The starting design was a 66-residue minibinder directed at a peptidase C39 family protein from Lysobacter.

Target sequence, possibly a single domain of the protein: MIRRKIQEDATGCGLACVAMLGGIGYAQARVLARQLGVGPHDRVVGRGDQARTVRNAYFSDARQLRRMLKLLGLHAGPERRLARWDALDRSGIAGINPNRREGSWHWVVYLHLHEGGCVFDPNPRVRSERRTDFGRMKPHCFIPVARA

Starting design: QERRFSLDEAIALVAQLVDPDNAERMERLARRVLRRAIRQGKLPNSSKLDESDHARFFALFRAEVQ

In silico complex, binder last:
């Protein structure tokens, strides 16, 4: 049974998704991230006069998430574009609400259940345990995840 | 590029992943599990583990702790 875990770093949504699927705590996901060089890093986001530094960031891309999941005994398939939520037929990690200016998005866990899919969102400002308000989450990409 | 782990790095990591509050005890147990797995041919007799071997070590250790 997957339980929602809350990210403890502003840029740690991917780590929280790994923690949820891998059955480890957020702090343990941070340890794993450090071992794999996922973070922490100081990262410049934006361009030109709009550029800013995000200190001690744990931004994660699909390749890094797949490596973390592999070390926890899970199989993560290749990242693919997600245009529509109803196209999903399996569980995994979805990227949502892309910010084209900063080249970033938010990672969430999608569970594919026979009664209908739901999202576990690690954002601490989200009040619900499970999200089904798919119209409010702009899909971007998806990483299918299963037991290895 | 695939990460390789020294045996000590792998032991420390799996110990932290399973029970960080009992690190010394977990490392001792993880070392025994690793030695047994190598003796049994479940892991290679090598000074380093690749990511697949590390994942197998983690699974064996997690099962032992339960």
């Amino acid at each position: 049974m997957i339980r929602r875990k809350i990210q403890e770093d502003a840029t740690g949504c991917g780590l929280a998704c790994v923690a949820m699927l891998g059955g480890i705590g957020y702090a343990q996901a941070r340890v794993l991230a450090r071992q794999l060089g996922v973070g922490p890093h100081d990262r410049v986001v934006g361009r030109g006069d709009q550029a800013r530094t995000v200190r001690n960031a744990y931004f994660s891309d699909a390749r890094q998430l797949r490596r973390m999941l592999k070390l926890l005994g899970l199989h993560a398939g290749p990242e693919r574009r997600l245009a529509r939520w109803d196209a999903l037929d399996r569980s995994g990690i979805a990227g949502i609400n892309p910010n084209r200016r900063e080249g970033s998005w938010h990672w969430v866990v999608y569970l594919h259940l026979h009664e209908g899919g739901c999202v576990f969102d690690p954002n601490p400002r989200v009040r619900s345990e499970r999200r089904t308000d798919f119209g409010r989450m702009k899909p971007h990409c998806f990483i299918p995840v299963a037991r290895a | 590029q695939e990460r390789r782990f020294s045996l000590d790095e792998a032991i420390a990591l799996v110990a932290q992943l399973v029970d960080p509050d009992n690190a010394e005890r977990m490392e001792r147990l993880a070392r025994r599990v690793l030695r047994r797995a190598i003796r049994q041919g479940k892991l290679p007799n090598s000074s380093k583990l690749d990511e697949s071997d590390h994942a197998r070590f983690f699974a064996l250790f997690r099962a032992e702790v339960q």

All structures and binding outcomes here are predictions, with no experimental measurements behind them.

The binder's helix 3 lay across two target leucines, with His54 and Ala55 against Leu71 and Phe58 against Leu72. From the same helix, Glu51 formed a salt bridge with target Arg67, Ser52 hydrogen-bonded to target Lys70, and Arg62 bonded to the backbone of the target's Gly22 and Gly23 loop. On helix 1, Leu13 and Leu17 met target Gln35 and Gln28, respectively. In the binder's opening loop, Arg3 reached target Gln35 and Leu36, and Phe5 touched target Leu71.

## Trial 1: E51G

E51G ranked worse than the start. Binder Glu51 had paired with target Arg67 and rested against Lys70 and Leu71. The variant could not be placed confidently, but glycine removes the charge and may loosen helix 3.

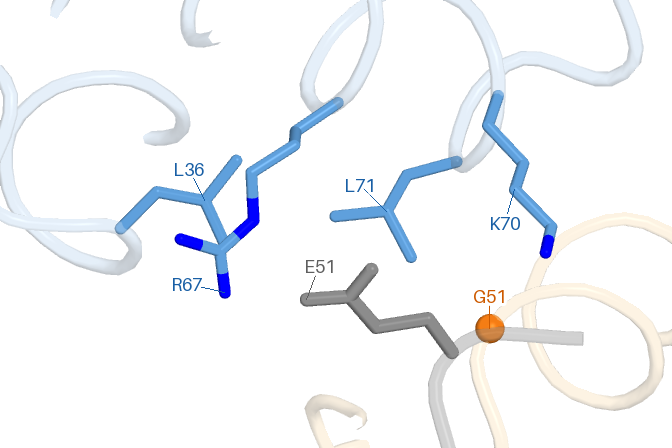
E51G beside target Arg67, Lys70 and Leu71, with the old side chain gray, the new one orange and target residues blue. Throughout, dashed lines are the polar contacts of just the one model drawn; only those that persist from model to model count as bonds in the text.

## Trial 2: F5N and A55Q

With F5N and A55Q, predicted binding was far weaker. Both original residues had touched target Leu71. No reliable pose emerged, though polar amides plausibly suit that leucine poorly.

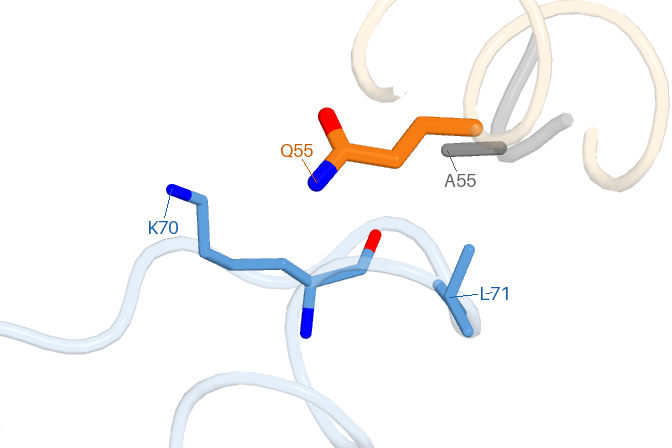
A55Q near target Lys70 and Leu71.

## Trial 3: Q16M

Q16M was predicted to improve binding and was carried forward. On helix 1, Gln16 had only grazed target Gln28 and Val31. Methionine packed against both, and its backbone hydrogen-bonded to Gln28, although binder Phe5 lost contact with target Leu71. A flexible, nonpolar chain probably covered the valine better than an amide.

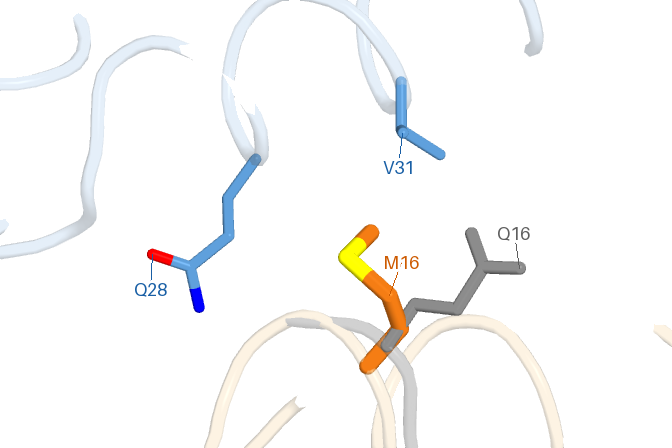
Q16M beside target Gln28 and Val31.

## Trial 4: M16F and F58I

M16F with F58I ranked far worse than the best design so far. Met16 had lain against target Gln28 and Val31, and Phe58 against Leu72. Both replacements were hydrophobic, suggesting a problem of shape, but the new pose was uncertain.

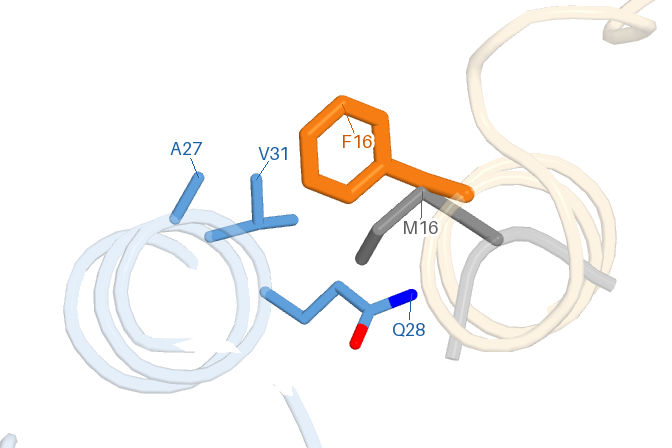
M16F near target Ala27, Gln28 and Val31.

## Trial 5: P20G and S52D

Computed binding went down sharply with P20G and S52D. The binder's loop residue Pro20 had touched target Gln28, and Ser52 had bonded to Lys70. Aspartate might attract lysine, while glycine would loosen the loop; with no dependable pose, neither effect could be established.

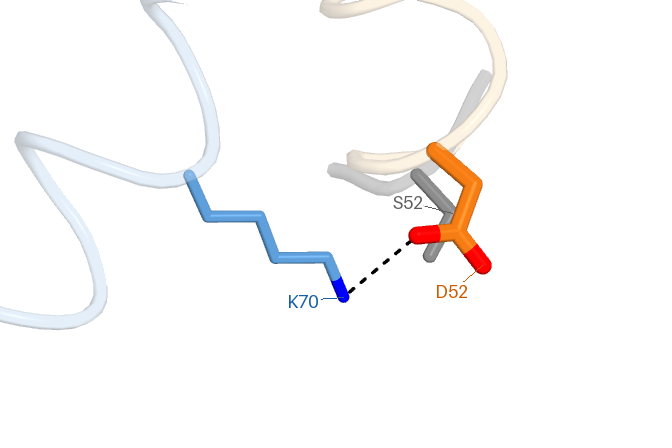
S52D beside target Lys70.

## Trial 6: V18A and R62H

Together, V18A and R62H were computed to be strongly unfavorable. Val18 on helix 1 had only brushed target Gln28, while Arg62 had bonded to the Gly22 backbone. The variant's placement was unresolved, and either shortened side chain could have been responsible.

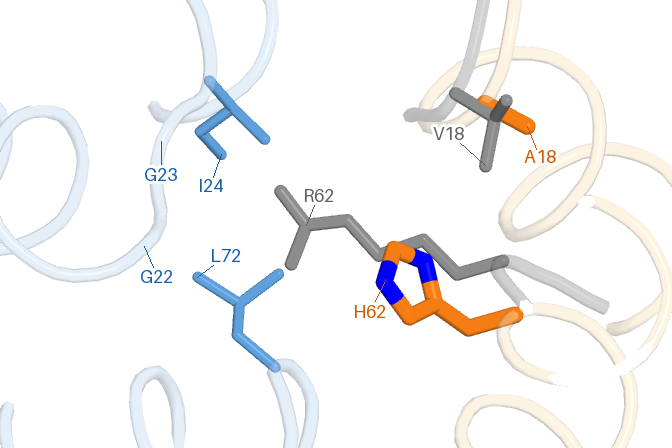
R62H and V18A, with target Gly22, Gly23, Ile24 and Leu72.

## Trial 7: A55L and R62Q

A55L with R62Q was predicted to impair binding greatly. Ala55 had sat against target Leu71, and Arg62 had reached Gly22. Leucine may have crowded the interface, though no trustworthy pose confirmed this.

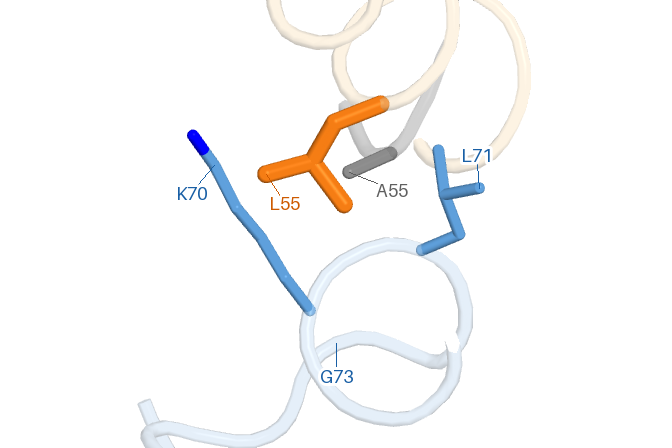
A55L near target Lys70, Leu71 and Gly73.

## Trial 8: L13Y and E51H

The pair L13Y and E51H ranked far worse. It put a bulky ring where Leu13 had met target Gln35 and removed the negative partner of target Arg67. The new contacts could not be assigned confidently.

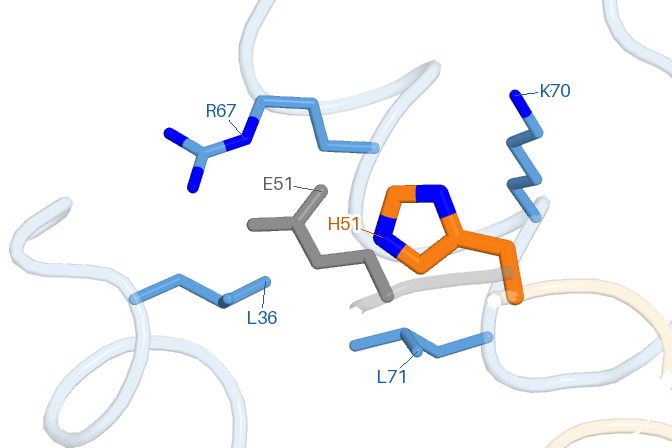
E51H beside target Arg67, Lys70 and Leu71.

## Trial 9: A55L and F58W

Predicted binding was much weaker with A55L and F58W. These enlarged the helix 3 side chains facing target Leu71 and Leu72. Extra bulk may have held the helix away, but no convincing pose was found.

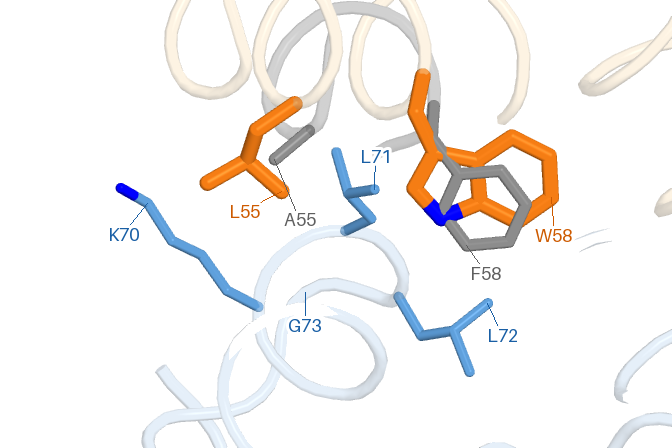
A55L and F58W near target Leu71 and Leu72.

## Trial 10: S52T and F58Y

Computed binding went up with S52T and F58Y, and both were kept. Thr52 preserved the hydrogen bond to target Lys70, and Tyr58 the ring packing against Leu72, while binder Leu17 stopped packing against target Gln28. The chemistry was largely conserved, and the contacts did not explain the gain.

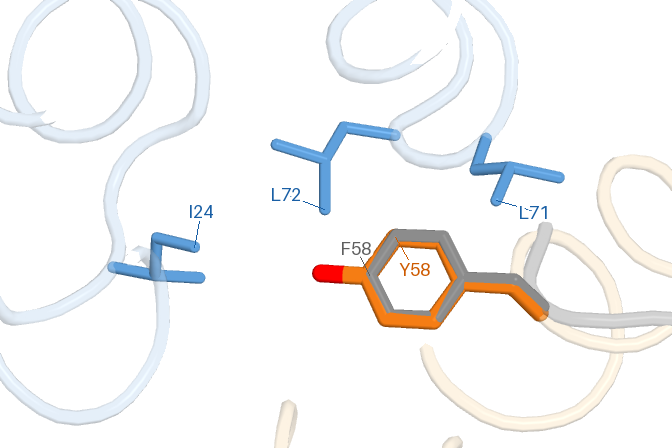
F58Y beside target Ile24, Leu71 and Leu72.

## Trial 11: Q1M and L13R

Q1M with L13R ranked far worse than the best design so far. Binder Gln1 had bonded through its backbone to target Arg67, and Leu13 had rested on Gln35. The pose became uncertain, perhaps because charged arginine suited the leucine's site poorly.

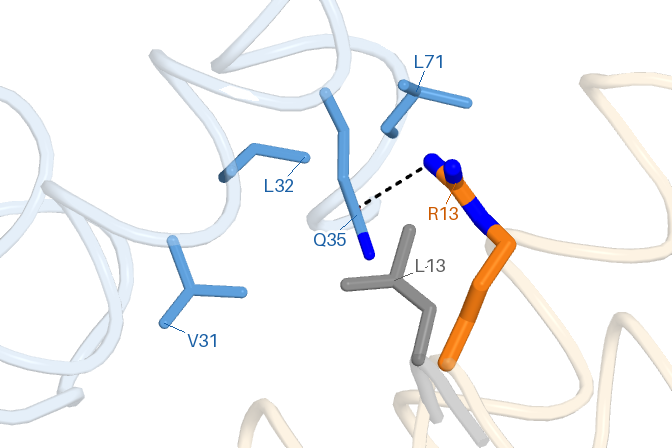
L13R near target Val31, Leu32, Gln35 and Leu71.

## Trial 12: I11V and Y58F

I11V and Y58F were computed to be unfavorable together. Position 11 on helix 1 had no lasting target contact before or after, and either ring at 58 met target Leu72. Binder Gln1 lost its bond to target Arg67, while Leu17 regained packing against Gln28 and Arg62 a bond to Gly23. These shifts offered no clear explanation.

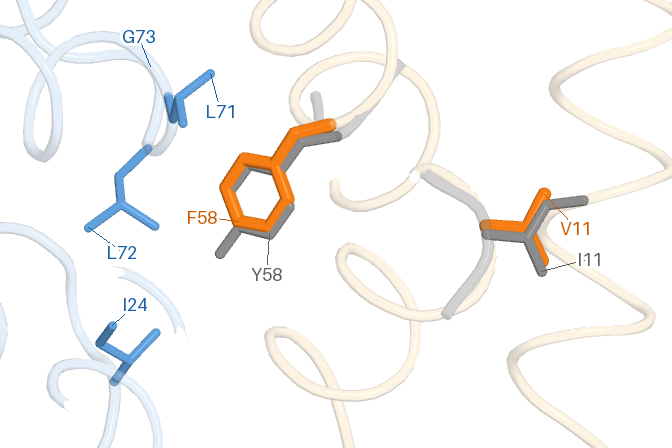
Y58F and I11V, with target Ile24, Leu71 and Leu72.

## Trial 13: L17Q

L17Q was predicted to impair binding severely. Leu17 on helix 1 had packed against target Leu72, with its backbone bonded to Gln28. Glutamine gave no reliable pose, suggesting that this spot needed a nonpolar side chain.

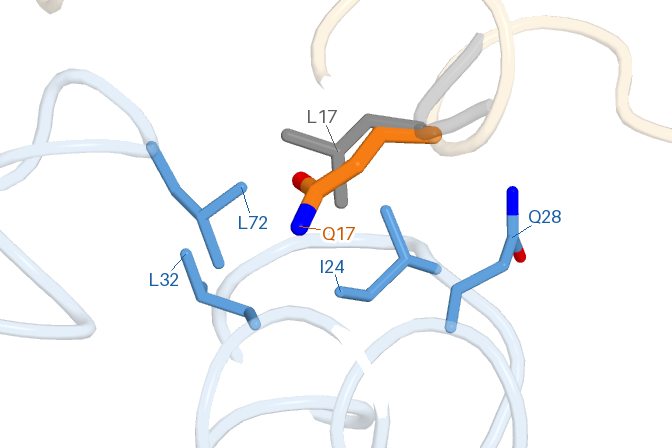
L17Q laid onto the earlier design's pose, near target Ile24, Gln28, Leu32 and Leu72.

## Trial 14: E2L

E2L sent computed binding far down. Glu2, in the opening loop, had only skimmed target Arg67, and leucine made no persistent contact. Lost charge attraction may have contributed, but the contacts did not explain so large a drop.

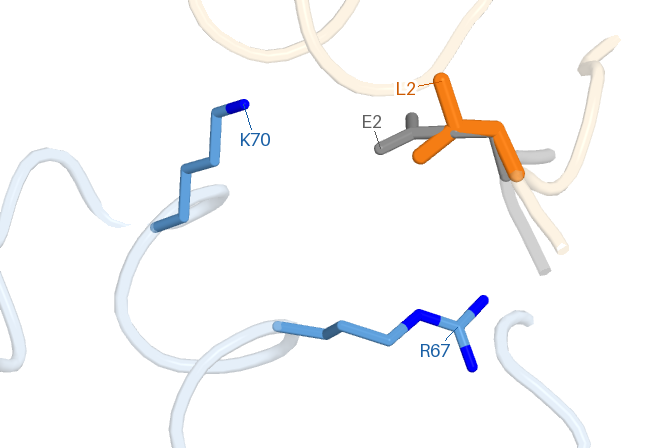
E2L near target Arg67 and Lys70.

## Trial 15: A55G

A55G ranked better and became the best design so far. Alanine had pressed on target Leu71, whereas glycine lightly brushed Lys70 through Gly73. Binder His54 gained a hydrogen bond to the Leu71 backbone, and Phe5 returned to that leucine. Binder Met16 and Leu17 lost their backbone bonds to target Gln28, and Leu17 moved its packing from Leu72 to Gln28. Removing the methyl group may have let helix 3 settle closer.

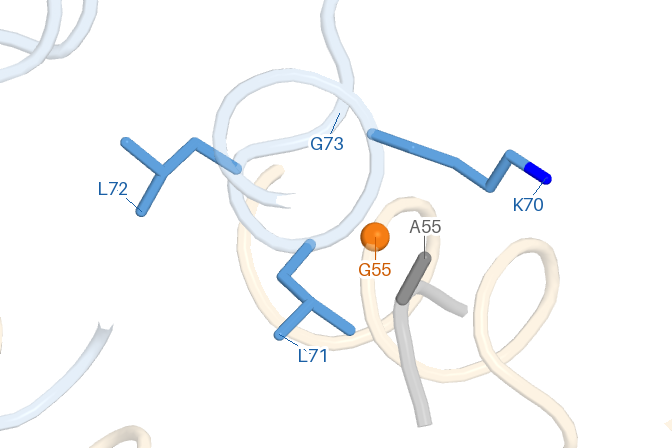
A55G beside target Lys70, Leu71, Leu72 and Gly73.

## Trial 16: H54W and R62S

H54W with R62S made predicted binding far weaker. Trp54 still touched target Leu71 but lacked histidine's hydrogen bond, and Ser62 lost hold of Gly22 and Gly23. Binder Arg3 also left target Leu36, and new contacts from Leu17, Glu51 and Thr52 evidently did not compensate.

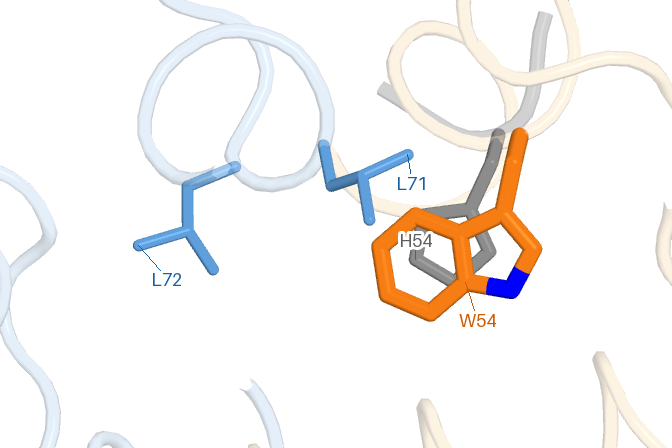
H54W near target Leu71 and Leu72.

## Trial 17: T52N and G55A

T52N with G55A ranked far worse. Asn52 hydrogen-bonded to target Lys70, which threonine had by then only grazed. Ala55 again met target Leu71, and the rearrangement seen with glycine reversed. That reversal plausibly cost more than the added hydrogen bonds supplied, though asparagine may also have hurt.

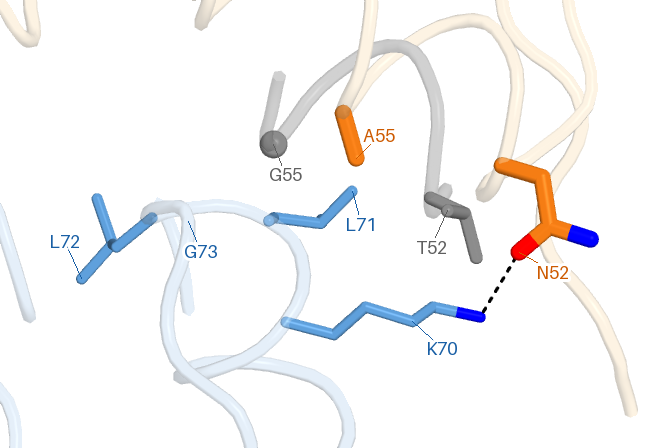
G55A and T52N beside target Lys70 through Gly73.

## Trial 18: H54F and Y58F

H54F and Y58F were computed to be favorable and were carried forward. Phe54 kept the packing against target Leu71 without histidine's hydrogen bond, and Phe58 stayed on Leu72. Less polar rings probably suited these leucines, but neither mutation was tested alone, and Y58F had ranked worse alongside I11V.

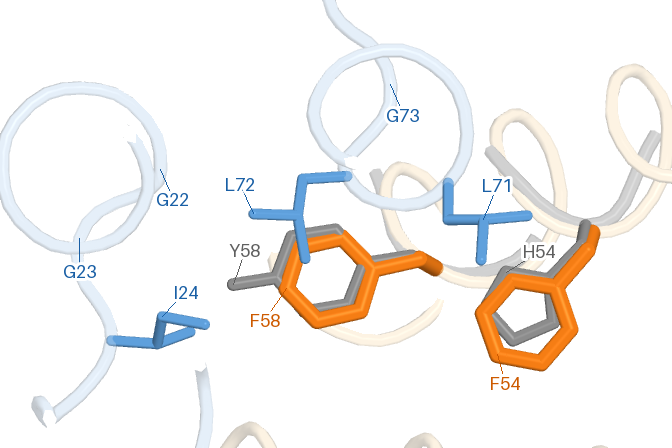
H54F and Y58F near target Ile24, Leu71 and Leu72.

## Trial 19: R62S

R62S left predicted binding about unchanged and was not kept. Serine lost arginine's bonds to target Gly22 and Gly23, and binder Arg3 left Leu36, while Phe58 gained contact with target Ile24. Those bonds appeared dispensable here, pointing to tryptophan as the likelier problem in trial 16.

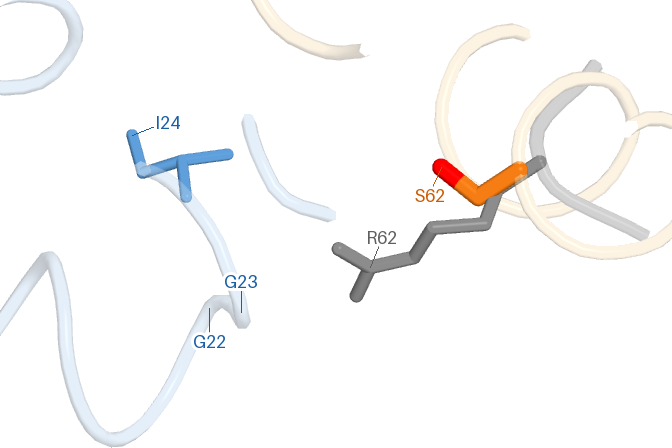
R62S beside target Gly22, Gly23 and Ile24.

## The resulting design

The overall best came from trial 18. It carried Q16M, S52T, H54F and A55G, ranked far better than the start and had a confidently predicted interface.

Final design: QERRFSLDEAIALVAMLVDPDNAERMERLARRVLRRAIRQGKLPNSSKLDETDFGRFFALFRAEVQ

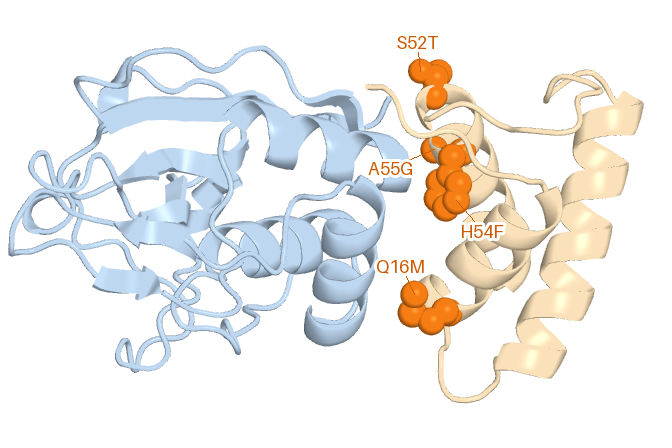
The whole final complex, with the target pale blue, the binder pale orange and side chains that differ from the start as orange spheres.

The predictions favored nonpolar cover for target Leu71 and Leu72, supplied by binder Phe5, Phe54 and Phe58, with glycine at 55 apparently leaving room for a close fit. On helix 1, they favored Leu13, Met16 and Leu17 against target Gln28, Val31 and Gln35. At the polar edge, they favored keeping acidic Glu51 and Glu2 near target Arg67, and accepted a small hydroxyl side chain at 52. Binder Arg3 bonded to target Gln35 but was never varied, whereas Arg62 could give way to serine.

The clearest things to avoid were polar glutamine at binder position 17 and the loss of either glutamate. Paired mutations also argued, less directly, against large side chains at 55, tryptophan at 54 or 58, aromatic rings at 13 or 16, and arginine at 13.